How does a small helical protein grip a surface made largely of loops? The site on this target, a DUF5648 domain-containing protein from an unclassified Chryseobacterium, mixes prolines, leucines and aromatic rings with exposed backbone and polar amides. A binder must cover the nonpolar parts while compensating any polar groups it takes away from water.

Target sequence: MRKLLFASACALTLLSCVREESDIQGEYDTKNINKSTLVKGGEASKTWEKVITRYYSNTLMKHYFGSPNQLPPGFPALGWRDEGTAFILAGESGLGHIDPLYSMVHPGNGDNVIIFAHDIPAVAAQGYQQKELIGYAYGPDGTPVYRYYRPSKHGHLYTTNWNELGGGGNGWTYEGVFFYAK

Starting minibinder, 64 residues: DEYEEKAKEKIKEFYELMKKAGLDPKDFTDDEKKLLDKVLDEAKKNPDKDVSLPFIYFAAIIRQ

The predicted pose of the binder on its target:
């Protein structure tokens, strides 16, 4: 169960992905934050590790997280910009990497979330679809991956770089360390 | 061959998703038709990959 930093009363129905809406200038956030601060993400050191790349759509003002060799067809035509390695996951379950992580996308607004298996029913009840296993989380000795939500665009961001958004701001709500990566 | 048949199936799947979403190409602008053509061309080149996610994002762009 995930703790909410701010909207605890509303969180009863949204514990796994609860967010609070705030106004932001999305063009500002997109341009300045994505370009200047995406410097962390690590490198895969084993062939079974899953490199997860961060993509950004200026048109939708949303992020997408996925393997570069597993991108859906049409993504180049749809204008997704490669922002580099977001983080690295284990490619299989083992000591210290036992928790599968799934990507899901909301068909109404295009929001992409990364969640654990136990969160799937609640996230699916919110309308998210397209469940895909993307890898396995590491334990708490791994690299923390911070989750943020931008209510004005219904968009999530995941980053290992604390300096990118810190405790939030510019319309982004910090939602805590959501999982650990390599 | 088998790849050509799979590509045709993916195009059919994309059009079925459009139909279910109420998106009719007759209502598209020229730029929207060009975008559709590019996305379908990518789907034909990758017939083993799912088209539902590309469709979701195509539809999101069209409806903006």
């Amino acid at each position: 169960m995930r703790k909410l930093l701010f909207a605890s009363a509303c969180a009863l129905t949204l514990l796994s992905c609860v967010r609070e809406e705030s106004d932001i200038q999305g063009e500002y956030d997109t341009k300045n934050i994505n370009k200047s601060t995406l410097v962390k993400g690590g490198e895969a050191s084993k062939t079974w590790e899953k490199v997860i790349t961060r993509y950004y759509s200026n048109t939708l003002m949303k992020h997408y997280f996925g393997s570069p060799n597993q991108l859906p067809p049409g993504f180049p035509a749809l204008g997704w910009r490669d922002e580099g390695t977001a983080f690295i996951l284990a490619g299989e379950s083992g000591l210290g990497h036992i928790d599968p992580l799934y990507s899901m996308v909301h068909p109404g607004n295009g929001d992409n979330v990364i969640i654990f298996a136990h969160d799937i029913p609640a996230v699916a009840a919110q309308g998210y679809q397209q469940k895909e296993l993307i890898g396995y989380a590491y334990g708490p000795d791994g690299t923390p991956v911070y989750r943020y939500y931008r209510p004005s665009k219904h968009g999530h961001l995941y980053t290992t770089n604390w300096n990118e958004l810190g405790g939030g701001g510019n319309g982004w709500t910090y939602e805590g360390v959501f999982f650990y990566a390599k | 061959d088998e790849y050509e048949e799979k590509a045709k199936e993916k195009i059919k799947e994309f059009y079925e998703l459009m139909k279910k979403a109420g998106l009719d190409p007759k209502d598209f602008t020229d730029d929207e038709k060009k975008l559709l053509d590019k996305v379908l061309d990518e789907a034909k080149k990758n017939p083993d990959k799912d088209v539902s996610l590309p469709f979701i994002y195509f539809a999101a762009i069209i409806r903006q």

Every structure here is a model, and every outcome is computed from a modeled interface rather than measured.

The binder initially meets the target through helix 2, helix 3 and adjoining loops. Each trial is compared with the parent, the best design so far.

## Trial 1: position 43

What does A43I do in helix 2?

Result: It is predicted to be beneficial. Binder Ala43 only grazes target Pro73, whereas Ile43 rests against the ring, a natural partner for a branched hydrocarbon. Binder Glu42 also shifts, hydrogen bonding to the backbone of target Gly74 and Ala77. This design becomes the parent.

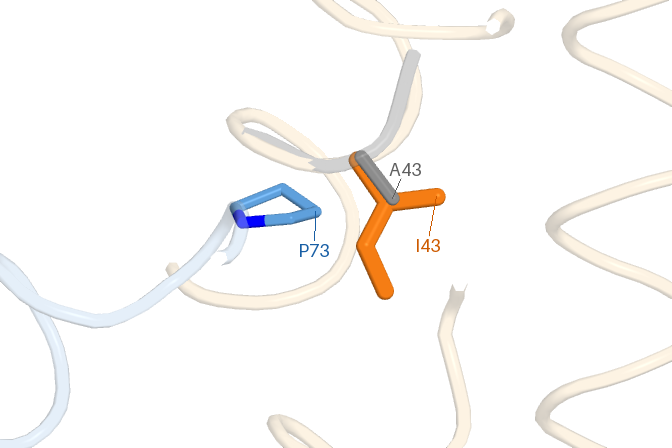
A43I beside target Pro73, with the old side chain gray, the new one orange and the target blue. Throughout, dashed lines are the polar contacts of just the one model drawn; the description keeps to bonds found in a majority of the models.

## Trial 2: position 35

How does L35A, earlier in helix 2, fare?

Result: Predicted binding is greatly reduced. Binder Leu35 lies against target Leu78, while alanine makes no lasting contact, and binder Glu42 loses its backbone hydrogen bonds. A methyl group is probably too short to cover this nonpolar spot. The parent stays.

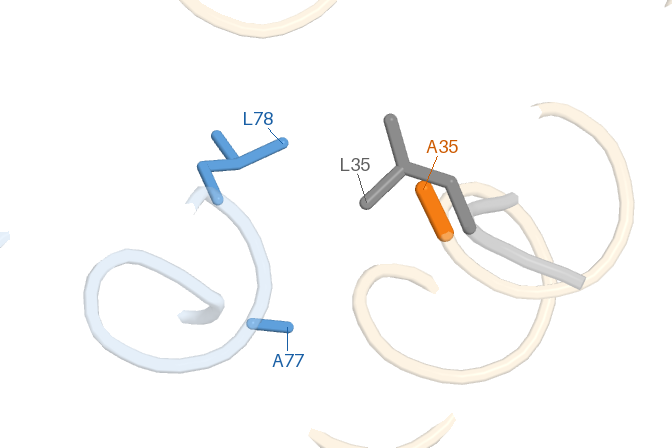
L35A with target Ala77 and Leu78.

## Trial 3: positions 43 and 53

What follows from I43M/L53W?

Result: The pair underperforms badly in silico and is dropped. In the parent, Ile43 covers target Pro73, and Leu53 in helix 3 nestles among target Tyr64, Pro72, Val105 and Gln130. The variant cannot be placed reliably. Tryptophan may be too bulky there, but the methionine could also contribute.

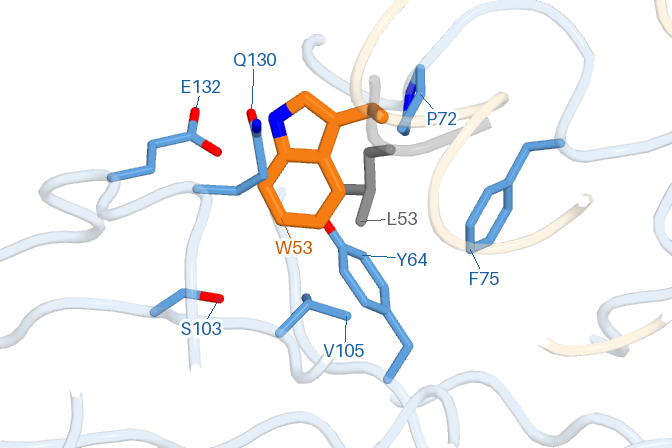
L53W amid target Tyr64, Pro72, Val105 and Gln130.

## Trial 4: position 56

How does helix 3 take I56Y?

Result: It is predicted to be deleterious. Like Ile56, the tyrosine contacts target Pro107 and Gln130, and it adds hydrogen bonds to target Gln129 and Gln130. However, binder Glu42 loses its bond to target Gly74. Bonds to exposed amides compete with water and may repay little. Ile56 remains.

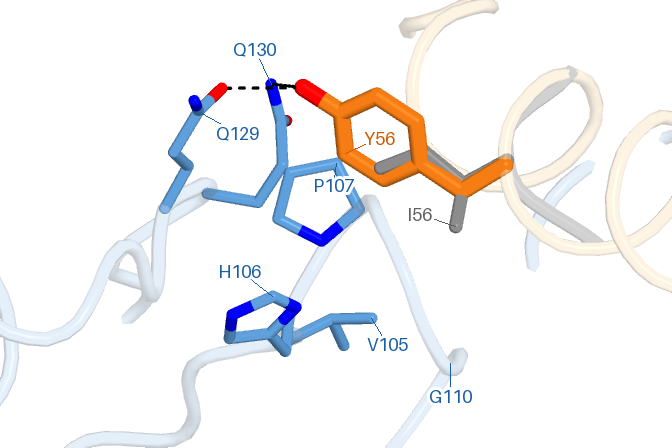
I56Y near target Pro107, Gln129 and Gln130.

## Trial 5: position 56

What about I56V?

Result: Predicted binding is reduced, so the parent is kept. Valine still touches target Pro107 but no longer reaches Gln130, and binder Glu42 lets go of target Ala77. One carbon smaller than isoleucine, valine probably covers too little surface.

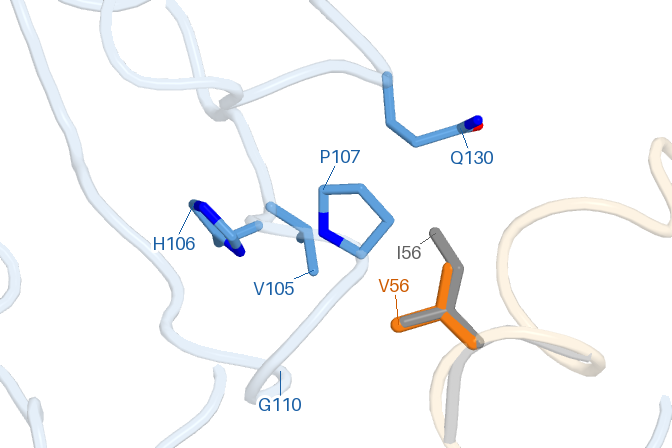
I56V near target Pro107 and Gln130.

## Trial 6: positions 43 and 57

What is the effect of I43A/Y57Q?

Result: The pair is predicted to be strongly deleterious and is discarded. Binder Tyr57, in helix 3, sits among target Leu60, Tyr64, Phe75, Trp80 and Val105 and hydrogen bonds to the Gly110 backbone. Glutamine keeps only Trp80 of these, turning to target Pro73 and the Gly74 backbone. Losing a ring from this hydrophobic cluster is plausibly costly, but Ala43 also undoes the first trial's gain, so the blame cannot be apportioned.

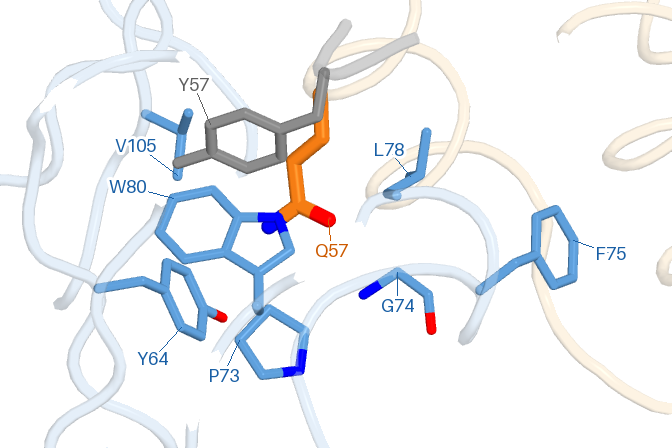
Y57Q with target Tyr64, Pro73, Gly74, Phe75, Trp80 and Val105.

## Trial 7: positions 42 and 49

How does E42Y/K49R compare?

Result: It underperforms in silico, leaving the parent in place. Binder Tyr42 touches target Phe75 but gives up glutamate's backbone hydrogen bonds. In the binder's loop, Lys49 bonds to the target Leu71 backbone and lies along Pro73, while arginine merely brushes target Pro68 and Gln70. Either loss could matter.

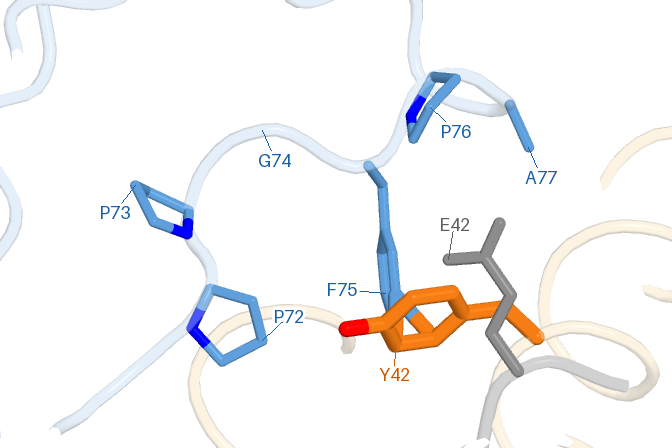
E42Y beside target Gly74, Phe75, Pro76 and Ala77.

## Trial 8: positions 52 and 60

What happens with S52K/A60L in helix 3?

Result: Predicted binding is improved, and both replacements are carried forward. Binder Ser52 hardly reaches target Gln130, but lysine lies against it. Binder position 60 trades alanine's contact with target Leu60 for leucine's with target Asn109. Longer side chains may bridge gaps at the rim, though neither can be credited alone.

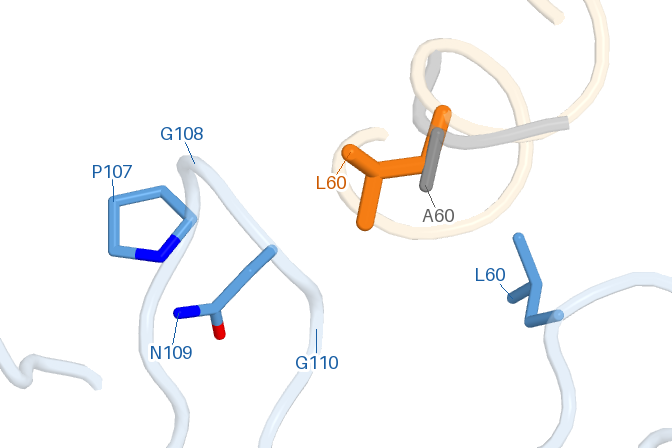
A60L with target Leu60, Gly108 and Asn109.

## Trial 9: positions 52 and 58

What does K52W/F58Y do?

Result: Predicted binding is sharply reduced, and the parent stands. Binder Lys52 contacts target Gln130, and binder Phe58 contacts target Leu78. With a rigid indole at one position and an added hydroxyl at the other, no dependable binding arrangement emerges, so contacts cannot identify the cause.

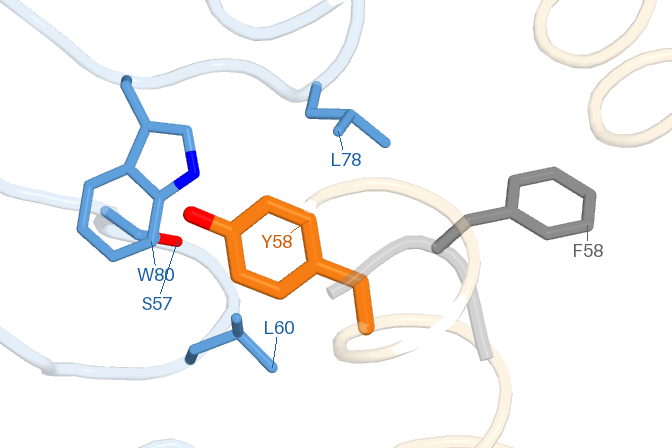
F58Y, with the variant laid onto the parent's pose, near target Leu60, Leu78 and Trp80.

## Trial 10: positions 54 and 57

How does P54S/Y57F fare in helix 3?

Result: It outperforms the parent in silico and replaces it. Binder Pro54 leans on target Pro72 and Pro73, whereas serine, which unlike proline can donate hydrogen bonds, bonds to the Pro73 backbone. Binder Phe57 gives up target Leu60 and the Gly110 bond, but keeps Tyr64, Phe75, Trp80 and Val105 and adds Leu78. The binder's Leu60 now reaches the target's Leu60 and Gly108. The hydroxyl at 57 seems dispensable here, although the gain belongs to the pair.

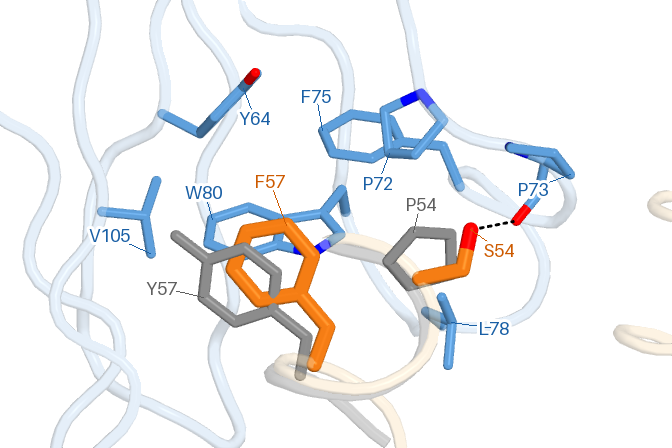
P54S/Y57F with target Tyr64, Pro73, Phe75, Leu78, Trp80 and Val105.

## Trial 11: position 60

What comes of L60F in the binder?

Result: The replacement is predicted to be deleterious and is not kept. Phenylalanine meets the same target residues as leucine: Leu60, Gly108 and Asn109. The contacts do not explain the drop, though a flat ring may fit this loop less comfortably.

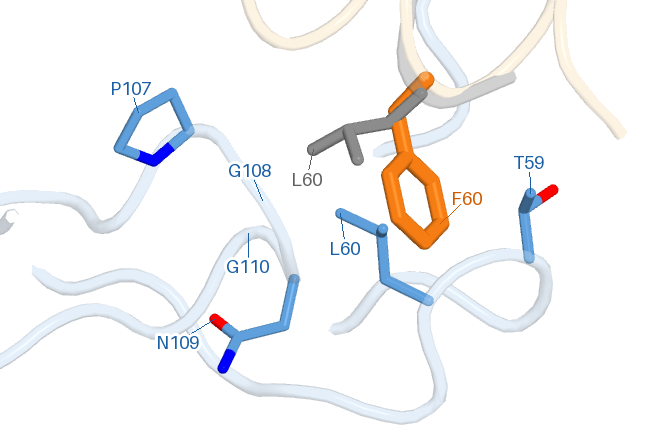
Binder L60F with target Leu60, Gly108 and Asn109.

## Trial 12: position 54

What is the effect of S54L?

Result: This variant underperforms in silico. Leucine touches target Gly74 and Leu78 but loses serine's bond to the Pro73 backbone. Binder Leu35 and Lys38 also leave target Ala77, and binder Val39 leaves Leu78, suggesting that the bulk nudges helix 2 away. Ser54 stays.

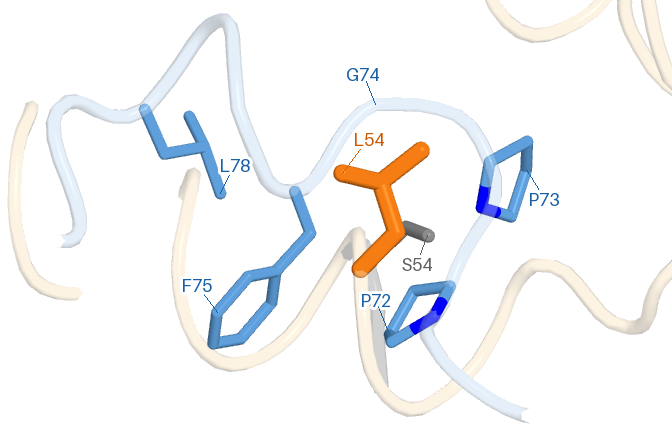
S54L with target Pro73, Gly74 and Leu78.

## Trial 13: position 58

How does F58I compare?

Result: It is predicted to be neutral. Isoleucine contacts target Leu78 just as phenylalanine does, so nonpolar bulk appears sufficient without a ring. The parent keeps Phe58.

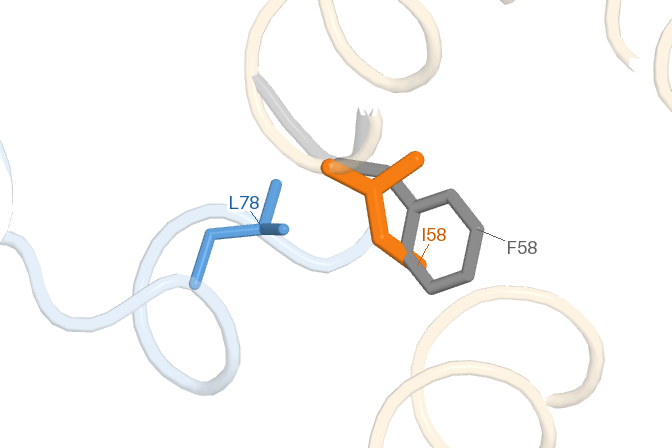
F58I beside target Leu78.

## Trial 14: position 42

What does E42Q do?

Result: Predicted binding is essentially unchanged. In this parent, Glu42 lies along target Pro73 and Gly74 without its earlier hydrogen bonds, and the similarly shaped glutamine does likewise. The charge seems to matter little, and Glu42 is retained.

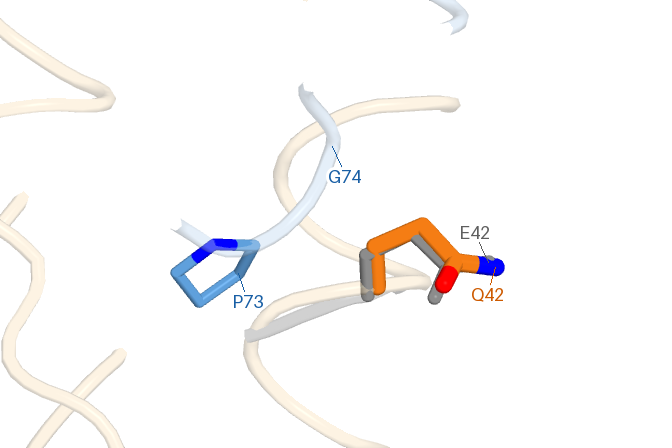
E42Q beside target Pro73 and Gly74.

## Trial 15: position 56

What follows from I56L?

Result: The variant roughly matches the parent in silico and is not adopted. Leucine keeps target Pro107 and exchanges Gln130 for Val105. Alongside the valine and tyrosine trials, this suggests that a medium-sized aliphatic side chain matters more than touching Gln130.

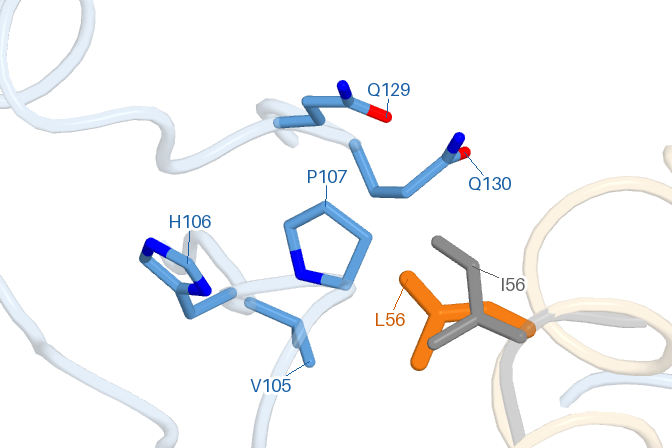
I56L with target Val105, Pro107 and Gln130.

## Trial 16: positions 39 and 50

What happens with V39T/D50L?

Result: Predicted binding is heavily reduced, with no trustworthy placement on the target. In the parent, Val39 of helix 2 meets target Leu78, while Asp50 in the loop only skims target Pro73 and Gln130. Threonine brings a hydroxyl to a nonpolar contact, and removing aspartate might unsettle the start of helix 3. Either could be responsible, and neither is kept.

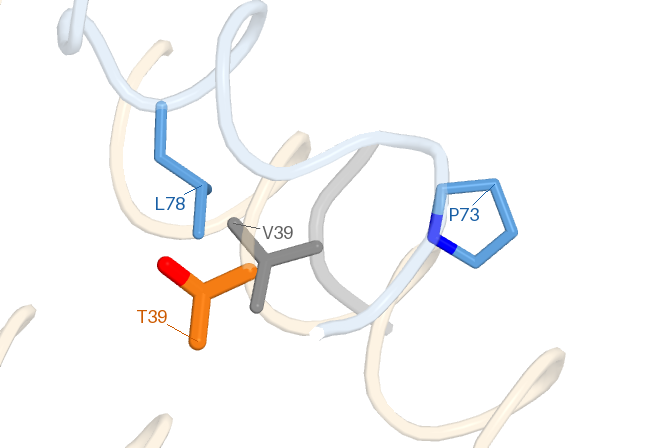
V39T near target Pro73 and Leu78.

## Trial 17: position 58

How does F58Y fare alone?

Result: It is predicted to be neutral, so the parent stays. Tyrosine preserves phenylalanine's contact with target Leu78. This points toward K52W as the trouble in trial 9, although the parent has changed since then.

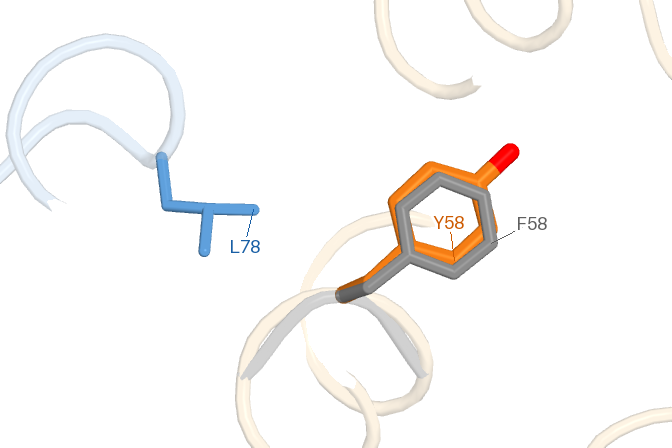
F58Y beside target Leu78.

## What this target wants

The best design comes from trial 10 and carries A43I/S52K/P54S/Y57F/A60L. Its predicted binding is greatly improved over the start, with a confidently modeled interface.

Its sequence: DEYEEKAKEKIKEFYELMKKAGLDPKDFTDDEKKLLDKVLDEIKKNPDKDVKLSFIFFALIIRQ

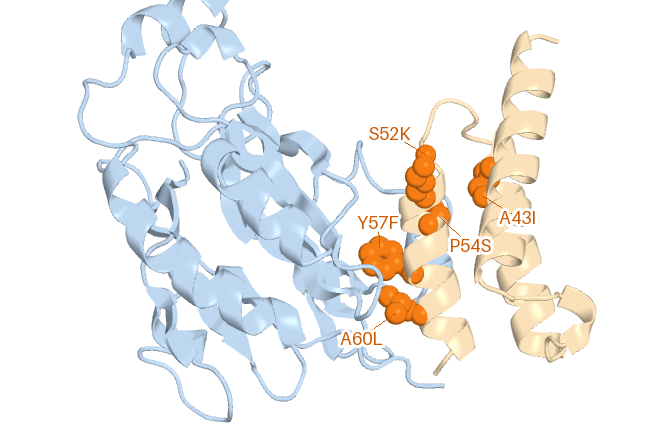
The final complex, with the target pale blue, the binder pale orange and side chains that differ from the start as orange spheres.

The predictions favor a nonpolar core: an aromatic ring at binder position 57 among target Tyr64, Phe75, Trp80 and Val105, with binder Leu53 alongside. Target Leu78 is covered by binder Leu35, Val39, Ile61 and position 58, which accepts phenylalanine, isoleucine or tyrosine.

Around target Pro73, the models favor isoleucine at binder position 43, glutamate or glutamine at 42, and backbone hydrogen bonds from Lys49 and Ser54. At the opposite rim, they favor isoleucine or leucine at 56 and the pairing of Lys52 with Leu60.

They disfavor alanine at binder position 35, leucine at 54, valine or tyrosine at 56, and phenylalanine at 60. Tryptophan at 52 or 53 and polar replacements at 39 or 57 are also suspect, though tested only in pairs. Overall, side chains sized to their niche are predicted to serve better than extra bulk or extra hydrogen bonds for their own sake.